Shaping a nanobody to a helix on a DUF4160 protein

A protein surface that mixes charged and nonpolar side chains poses a chemical problem: a binder gains by covering the nonpolar groups, but pays for any charge it takes out of water without supplying a partner. The site considered here, on a DUF4160 domain-containing protein from Pasteurellaceae, is such a surface. It is mostly helical, with lysine, glutamate and arginine set among valine, isoleucine and phenylalanine, and a strand running nearby. The binder is a nanobody of 112 residues.

Target sequence: MPVILRFKGYVFFFYSNEGNPLEPAHIHVRNAESEAKFWLEPDISLARNDGFNSKELKEIFVIVETHRMQFTEAWYDYFS

Starting nanobody: EVQLVESGGGLVQAGGSLRLSCVASGITISNHVLAWYRQPPGNERDWVATIWRDTALYADSVKGRFTVSRDNAKNTLYLQMNSLEPEDTATYYCWDAKYEIWGQGTLVTVSS

This is the structural model for those sequences.
């Protein structure tokens, strides 16, 4: 489970046991109680939310947008 | 053509303040995710702050000293830098997430 970024108590990561990506590039994010999935392409969008409230999701969106190039580069580097 | 142009950099004494501007042309930046990065001499470009609507995030190294803001009527992003330290010496860049474009940068030098 490669962790790409830790910020403000959020952990951004990929699941290492995904095979060839059957899905477009994405990033998982969690804290102690909640997890979400964001698509990285073509635009940043929420794919799944398990427990984050709207304030947290807005904050996570801004973090993902800020680090979009880092996350996208890490995805293709890891799953190539 | 779409451009971001930074200005407001210069030489300042430690403890001083500067306000950077980033003027966008060829686009309207309202509702865009906008950010400031900086590149210290001989180092990689580091994230400083991001703003989207009324949500702002800051790197720990600048939190409490720097404030990012925007003026949609002037199509301009700002960075107010207070309590400057020599470690803040860098070229500062603005960035627009939607178009994935950078400005040319403005140099800030903080002397002790």
């Amino acid at each position: 489970m490669p962790v790409i970024l830790r910020f403000k108590g959020y952990v951004f990561f990929f699941y290492s046991n995904e095979g060839n990506p059957l899905e477009p590039a994405h990033i998982h994010v969690r804290n102690a109680e909640s997890e979400a999935k964001f698509w990285l392409e073509p635009d940043i969008s929420l794919a799944r939310n398990d427990g984050f409230n709207s304030k947290e999701l807005k904050e996570i969106f801004v973090i993902v947008e800020t680090h979009r190039m880092q996350f996208t580069e890490a995805w293709y580097d890891y799953f190539s | 053509e779409v451009q971001l142009v930074e200005s407001g950099g210069g030489l300042v004494q430690a403890g001083g303040s500067l306000r950077l501007s980033c003027v966008a042309s060829g686009i309207t930046i309202s509702n865009h995710v906008l950010a400031w990065y900086r590149q210290p001499p001989g180092n990689e470009r580091d994230w400083v702050a991001t703003i989207w609507r009324d949500t702002a995030l800051y790197a720990d190294s600048v939190k409490g000293r720097f404030t990012v803001s925007r003026d949609n009527a002037k199509n301009t992003l700002y960075l107010q830098m207070n309590s400057l330290e020599p470690e803040d010496t860098a070229t500062y860049y603005c960035w627009d997430a939607k178009y994935e474009i950078w400005g040319q940068g403005t140099l800030v030098t903080v002397s002790s």

All structures and binding outcomes described here come from computation, and none has been measured. Residues are numbered sequentially along each chain, without an antibody numbering scheme.

In the starting model, the nanobody's CDR2 loop lies along the target helix, with T50, W52, T55 and L57 gathered around target V62. From the framework, W47 rests on target F7 and T66, and Y37 hydrogen-bonds to the backbone of T66. V33 in CDR1 meets target E65, and E100 in CDR3 pairs with target R68. Every mutation is in the nanobody, and each mutant is made from and compared with the current lead, the best design up to that point.

1. Y58I replaces a CDR2 tyrosine that only grazes target F7. The predicted effect is neutral, so the starting design remains the current lead. The isoleucine makes no lasting contact with the target, and the aromatic ring was probably contributing too little to be missed.

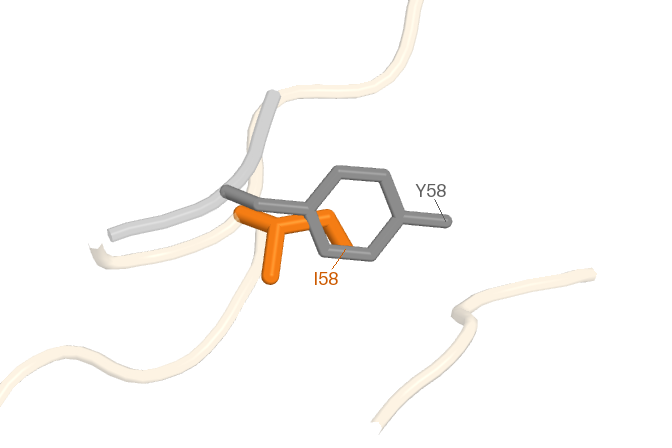
Y58I, with the old side chain gray and the new one orange; target residues are blue in these close-ups, though none is near enough to appear here. Only one of the repeated predictions is pictured each time, with dashes for its possible hydrogen bonds; the text follows the consensus of the predictions, so the two can differ.

2. L57K puts a lysine in place of the CDR2 leucine that lies against target V62 and I63. The mutant underperforms in silico and is dropped. The model cannot place it reliably on the target. A likely reason is that a charged amine is costly to bury against these hydrocarbon side chains.

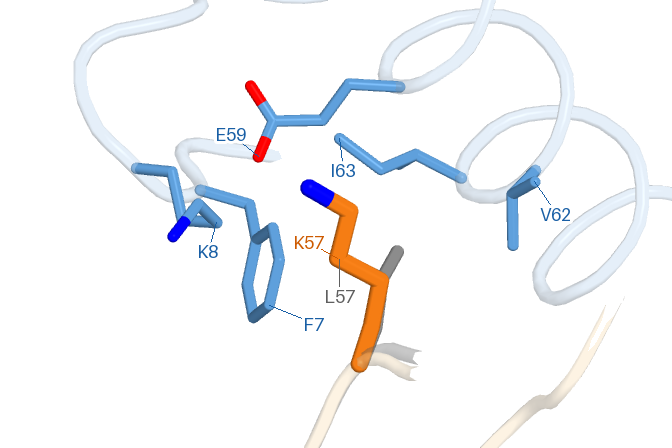
L57K laid onto the earlier design's pose, with target F7, K8, E59, V62 and I63.

3. T55S removes a methyl group from the CDR2 threonine that touches target V62. The predicted effect is negative, and the mutation is not kept. No dependable binding geometry emerges. Since serine retains the hydroxyl, the result suggests that the methyl matters, perhaps by covering part of the valine.

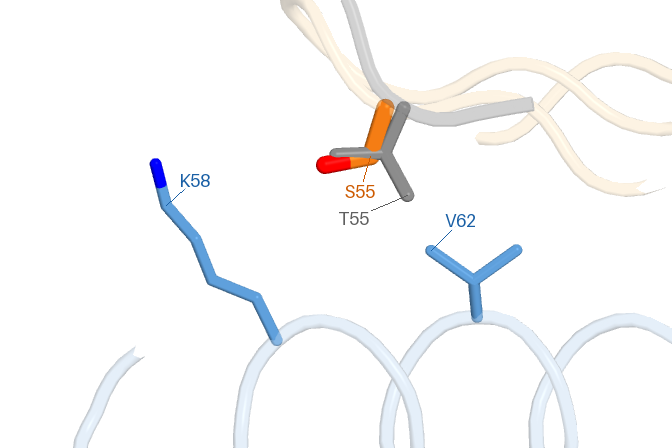
T55S beside target K58 and V62.

4. T50I/A97I changes two loops at once. T50 in CDR2 sits against target V62 and hydrogen-bonds to T66, while A97 in CDR3 only brushes target E65 and R68. The pair underperforms in silico and is set aside, with its position on the target uncertain. Isoleucine cannot make the hydrogen bond at 50, and it may crowd charged neighbors at 97, but the two effects cannot be separated.

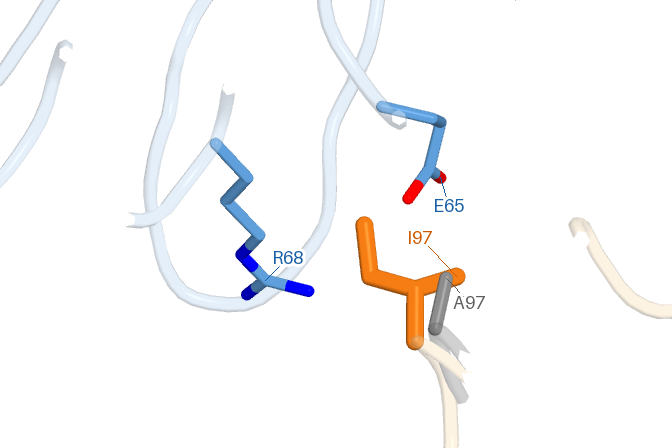
A97I laid onto the earlier design's pose, with target E65 and R68.

5. Y58F takes the hydroxyl off the tyrosine at the edge of target F7. In silico, the mutant is about level with the current lead, which stays. Phenylalanine makes the same glancing contact, so the hydroxyl appears to have no important role.

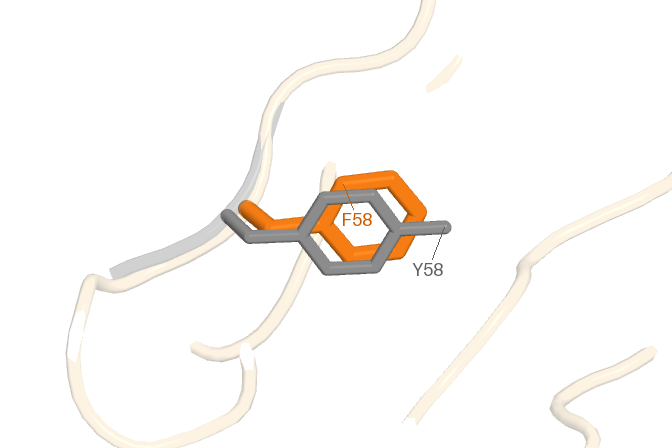
Y58F, with no target residue close enough to be drawn.

6. E100D shortens the CDR3 glutamate that forms a salt bridge with target R68. The predicted effect is negligible, and glutamate is retained. The aspartate no longer pairs with R68 and just skims target M69. That salt bridge seems to be worth little, as is common when water competes for both charges.

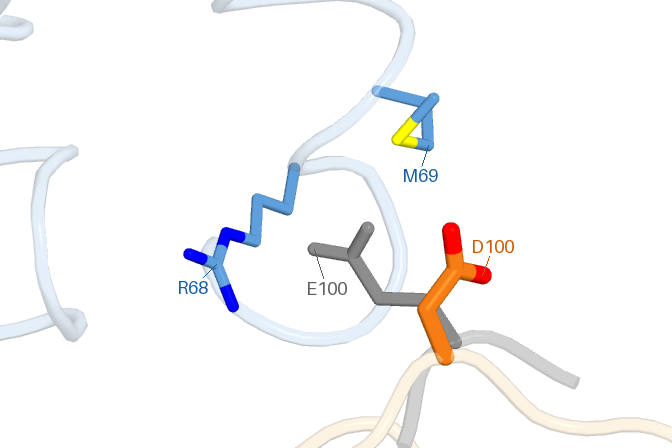
E100D with target R68 and M69.

7. L57S swaps the leucine on target V62 and I63 for a small polar residue. This mutant underperforms in silico and is discarded. It yields no trustworthy model of the complex. Serine carries no charge, so the probable cost here is the loss of nonpolar surface to fit against the helix.

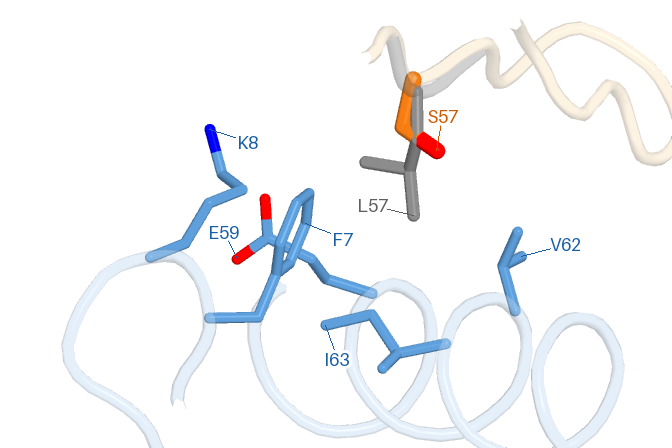
L57S laid onto the earlier design's pose, with target F7, K8, E59, V62 and I63.

8. W95Y puts a smaller aromatic ring at the base of CDR3, where tryptophan lightly touches target E65, T66 and M69. Predicted binding is essentially unchanged, as is the current lead. The tyrosine keeps only a faint contact with M69, which suggests that the large indole does little for this interface.

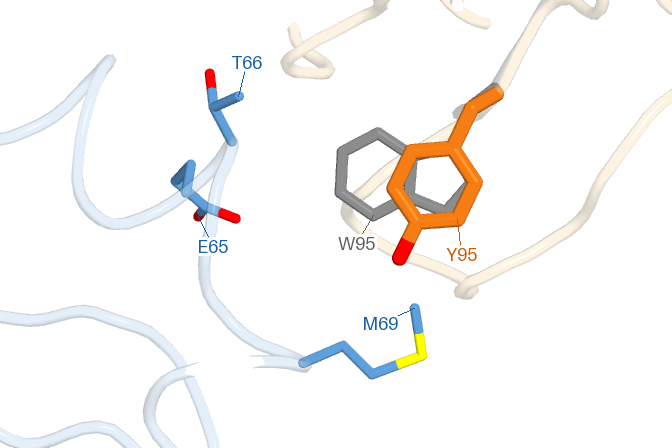
W95Y with target E65, T66 and M69.

9. W52N/Y58E makes two aromatic CDR2 positions polar. W52 spreads across target K58, F61 and V62, whereas Y58 hardly reaches target F7. The predicted effect is negative, and neither mutation is kept. The model finds no convincing placement. Losing the broad tryptophan surface is the more plausible cause, given that position 58 has tolerated change, but the new negative charge has not been tested alone.

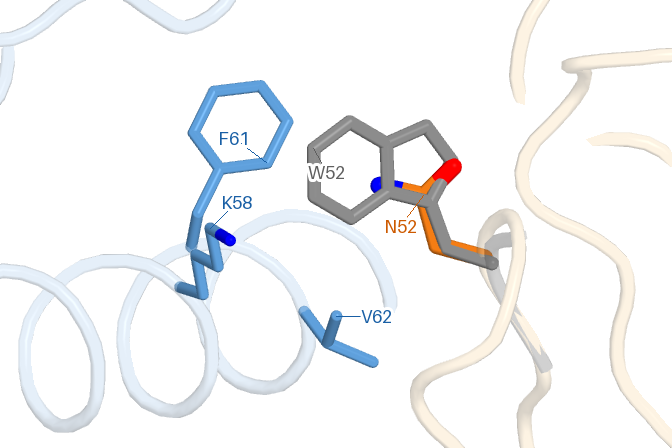
W52N with target K58, F61 and V62.

10. L57I exchanges the leucine on target V62 and I63 for its isomer, moving the branch closer to the backbone. The mutant outperforms the starting design in silico by a wide margin and becomes the current lead. I57 keeps V62 and I63 and also reaches target F7, while nanobody T55 now meets target E59. Meanwhile the Y37 hydrogen bond to the T66 backbone and the E100 salt bridge to R68 both disappear. The stiffer, beta-branched side chain probably fits the nonpolar patch between helix and strand well enough to outweigh those polar contacts.

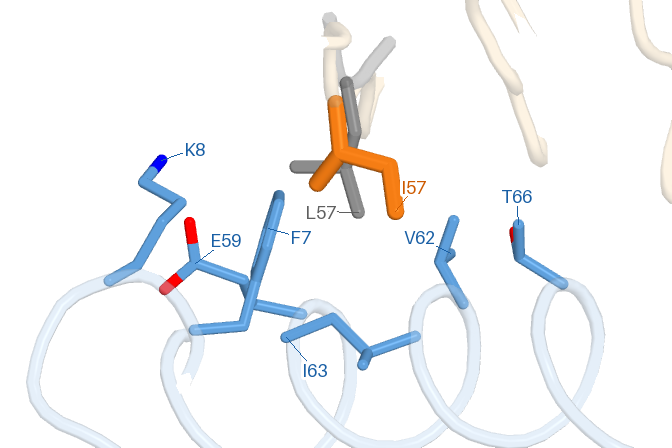
L57I among target F7, K8, E59, V62, I63 and T66.

11. I57T replaces the isoleucine on target F7, V62 and I63 with a smaller residue that is also beta-branched. The predicted effect is strongly negative, so isoleucine stays. The complex can no longer be modelled with confidence. Branching alone is apparently not enough when the side chain is shorter and brings a hydroxyl into a nonpolar patch.

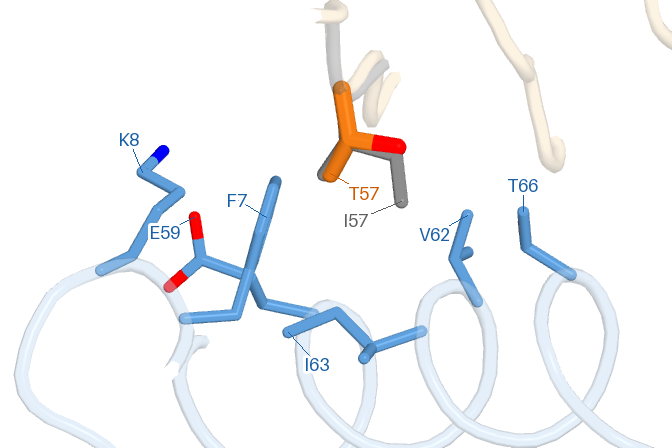
I57T laid onto the earlier design's pose, with target F7, K8, E59, V62, I63 and T66.

12. Y58I is now made next to I57, where the tyrosine still has only a marginal contact with target F7. The mutant performs about the same in silico and is not adopted. The new isoleucine also grazes F7, and nanobody T55 picks up target K58 without evident benefit. Adjacent residues in an extended chain often point in opposite directions, which may be why 58 is so much more forgiving than 57.

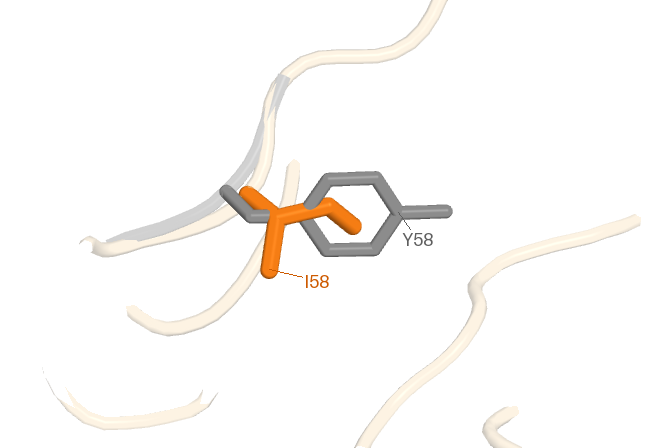
Y58I, with no target residue near enough to be shown.

13. W52L/I57V shrinks two hydrophobic CDR2 residues: the tryptophan on target K58, F61 and V62, and the isoleucine on target F7, V62 and I63. The mutant underperforms badly in silico and is dropped. Its binding geometry is unresolved. Both replacements are nonpolar, so lost volume is a reasonable explanation, although the share due to each is unknown.

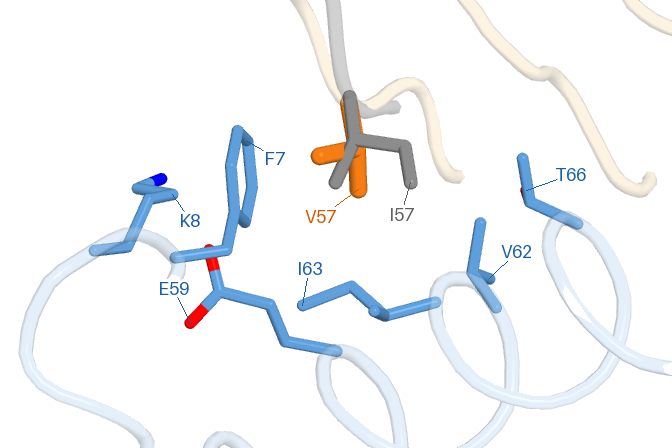
I57V among target F7, K8, E59, V62, I63 and T66.

14. I57L/A97H returns leucine to the position that covers target F7, V62 and I63, and enlarges the CDR3 alanine that skims target E65. The predicted effect is negative and large, leaving the current lead in place. L57 touches target F7, K8, V62 and I63, H97 brushes E65 and T66, and nanobody T55 loses target E59. These contacts do not readily explain so large a drop. Mutant 10 suggests that undoing the isoleucine is much of the cause, with shape mattering more than merely reaching F7, but the histidine may contribute too.

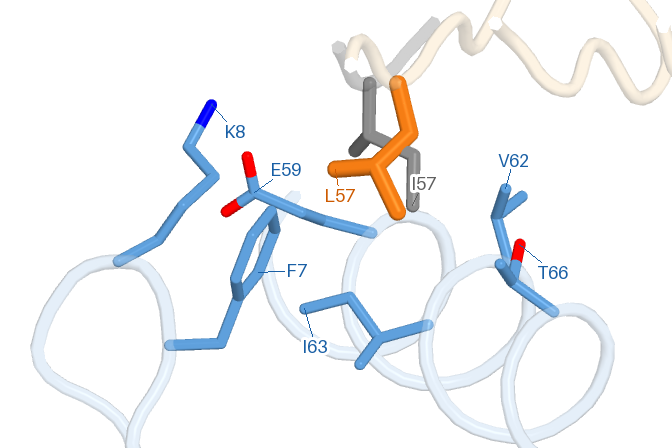
I57L among target F7, K8, E59, V62, I63 and T66.

15. I57M offers target F7, V62 and I63 an unbranched side chain of similar volume to the isoleucine they contact. In silico it falls far short of the current lead and is rejected. No reliable complex is predicted. Methionine is hydrophobic but long and flexible, so it may fail to reproduce the compact shape that suits this patch.

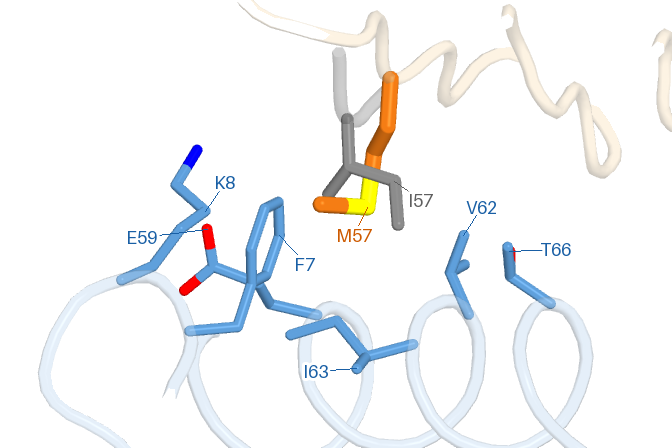
I57M among target F7, K8, E59, V62, I63 and T66.

16. T55I/W95A alters the CDR2 threonine that lies on target E59 and V62, along with the CDR3 tryptophan, which by now has no steady contact with the target. The predicted effect is positive, and both mutations pass into the new current lead. I55 lies against target K58 and V62, while A95 stays out of contact. Extra hydrocarbon against the valine and the lysine's aliphatic stem is a plausible gain, consistent with the setback from serine at 55. Neither mutation is tested alone, however, and removing the tryptophan could help indirectly.

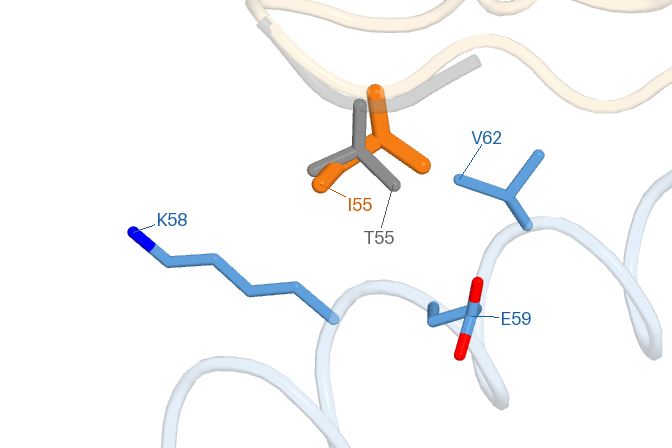
T55I with target K58, E59 and V62.

17. E100R reverses the charge of a CDR3 residue that now only brushes target M69. The predicted effect is close to nil, and the mutation is not carried forward. The arginine finds no stable partner on the target. With the R68 salt bridge already gone, this position probably faces mostly water, where either charge is acceptable.

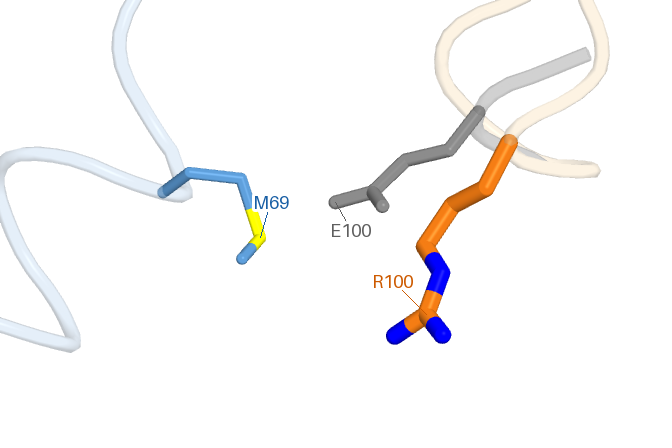
E100R near target M69.

18. I57Y introduces a large aromatic ring where isoleucine meets target F7, V62 and I63. The mutant underperforms by a wide margin in silico, so I57 is retained. The model does not settle on a binding arrangement. Although a ring might in principle stack on F7, tyrosine is probably too bulky and too flat for this space.

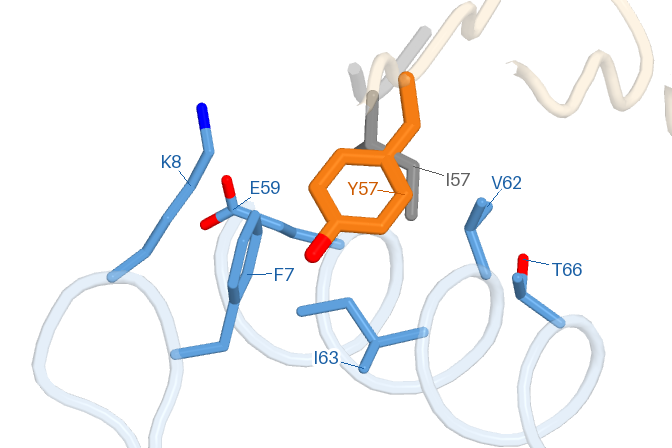
I57Y among target F7, K8, E59, V62, I63 and T66.

19. V33L lengthens the CDR1 valine that rests on target E65. The mutant outperforms the current lead in silico and takes its place. L33 keeps E65 and extends to target V62, and framework W47 gains a contact with target H67. The longer side chain likely helps to enclose V62, joining CDR1 to the nonpolar cluster formed by CDR2.

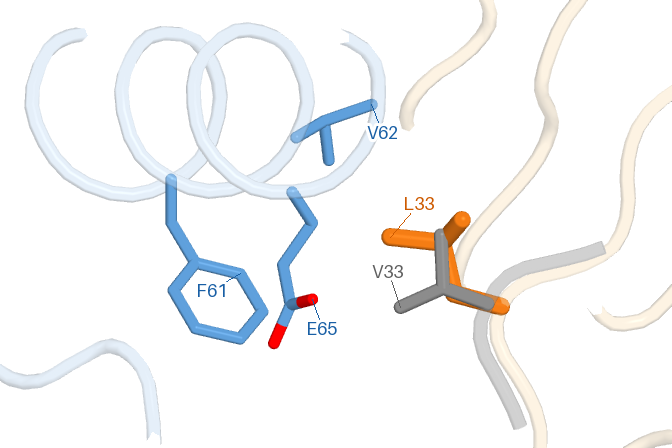
V33L with target F61, V62 and E65.

The best design overall is mutant 19, which carries V33L/T55I/L57I/W95A. It far outperforms the starting nanobody in silico, and its interface is predicted with confidence.

Final nanobody: EVQLVESGGGLVQAGGSLRLSCVASGITISNHLLAWYRQPPGNERDWVATIWRDIAIYADSVKGRFTVSRDNAKNTLYLQMNSLEPEDTATYYCADAKYEIWGQGTLVTVSS

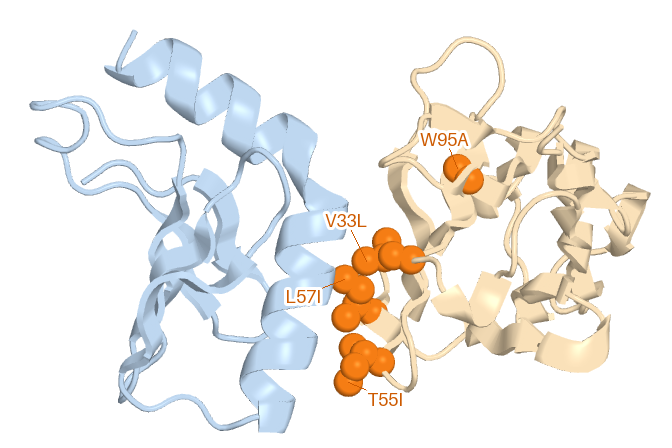
The whole final complex, with the target pale blue, the nanobody pale orange and the side chains that differ from the start shown as orange spheres.

For this target, the predictions favor a closely fitted nonpolar surface centered on V62, which nanobody L33, T50, W52, I55 and I57 all touch. Position 57 is the most demanding of those explored. Isoleucine is preferred against target F7, V62 and I63, and charged, small polar, flexible or bulky aromatic replacements are all disfavored, as is even leucine. At 33, leucine is favored over valine. At 55, serine is one to avoid and isoleucine looks suitable, though its gain comes together with W95A.

The models also support keeping W52 across target K58, F61 and V62, and T50 with its hydrogen bond to target T66, with the caution that each was changed only in double mutants. W47 covers target F7, T66 and H67 but was never varied. Positions 58, 95 and 100 tolerate substitution, whereas enlarging A97 occurs only in pairs that underperform.

Charge at the rim appears secondary. The final model has a salt bridge from nanobody K98 to target D43 and places nanobody R53 near the like-charged target K58, but neither is tested, and the original salt bridge to R68 is dispensable in silico. What the predictions favor above all is hydrocarbon of the proper size and shape around V62, with no added charge or lost bulk in that core.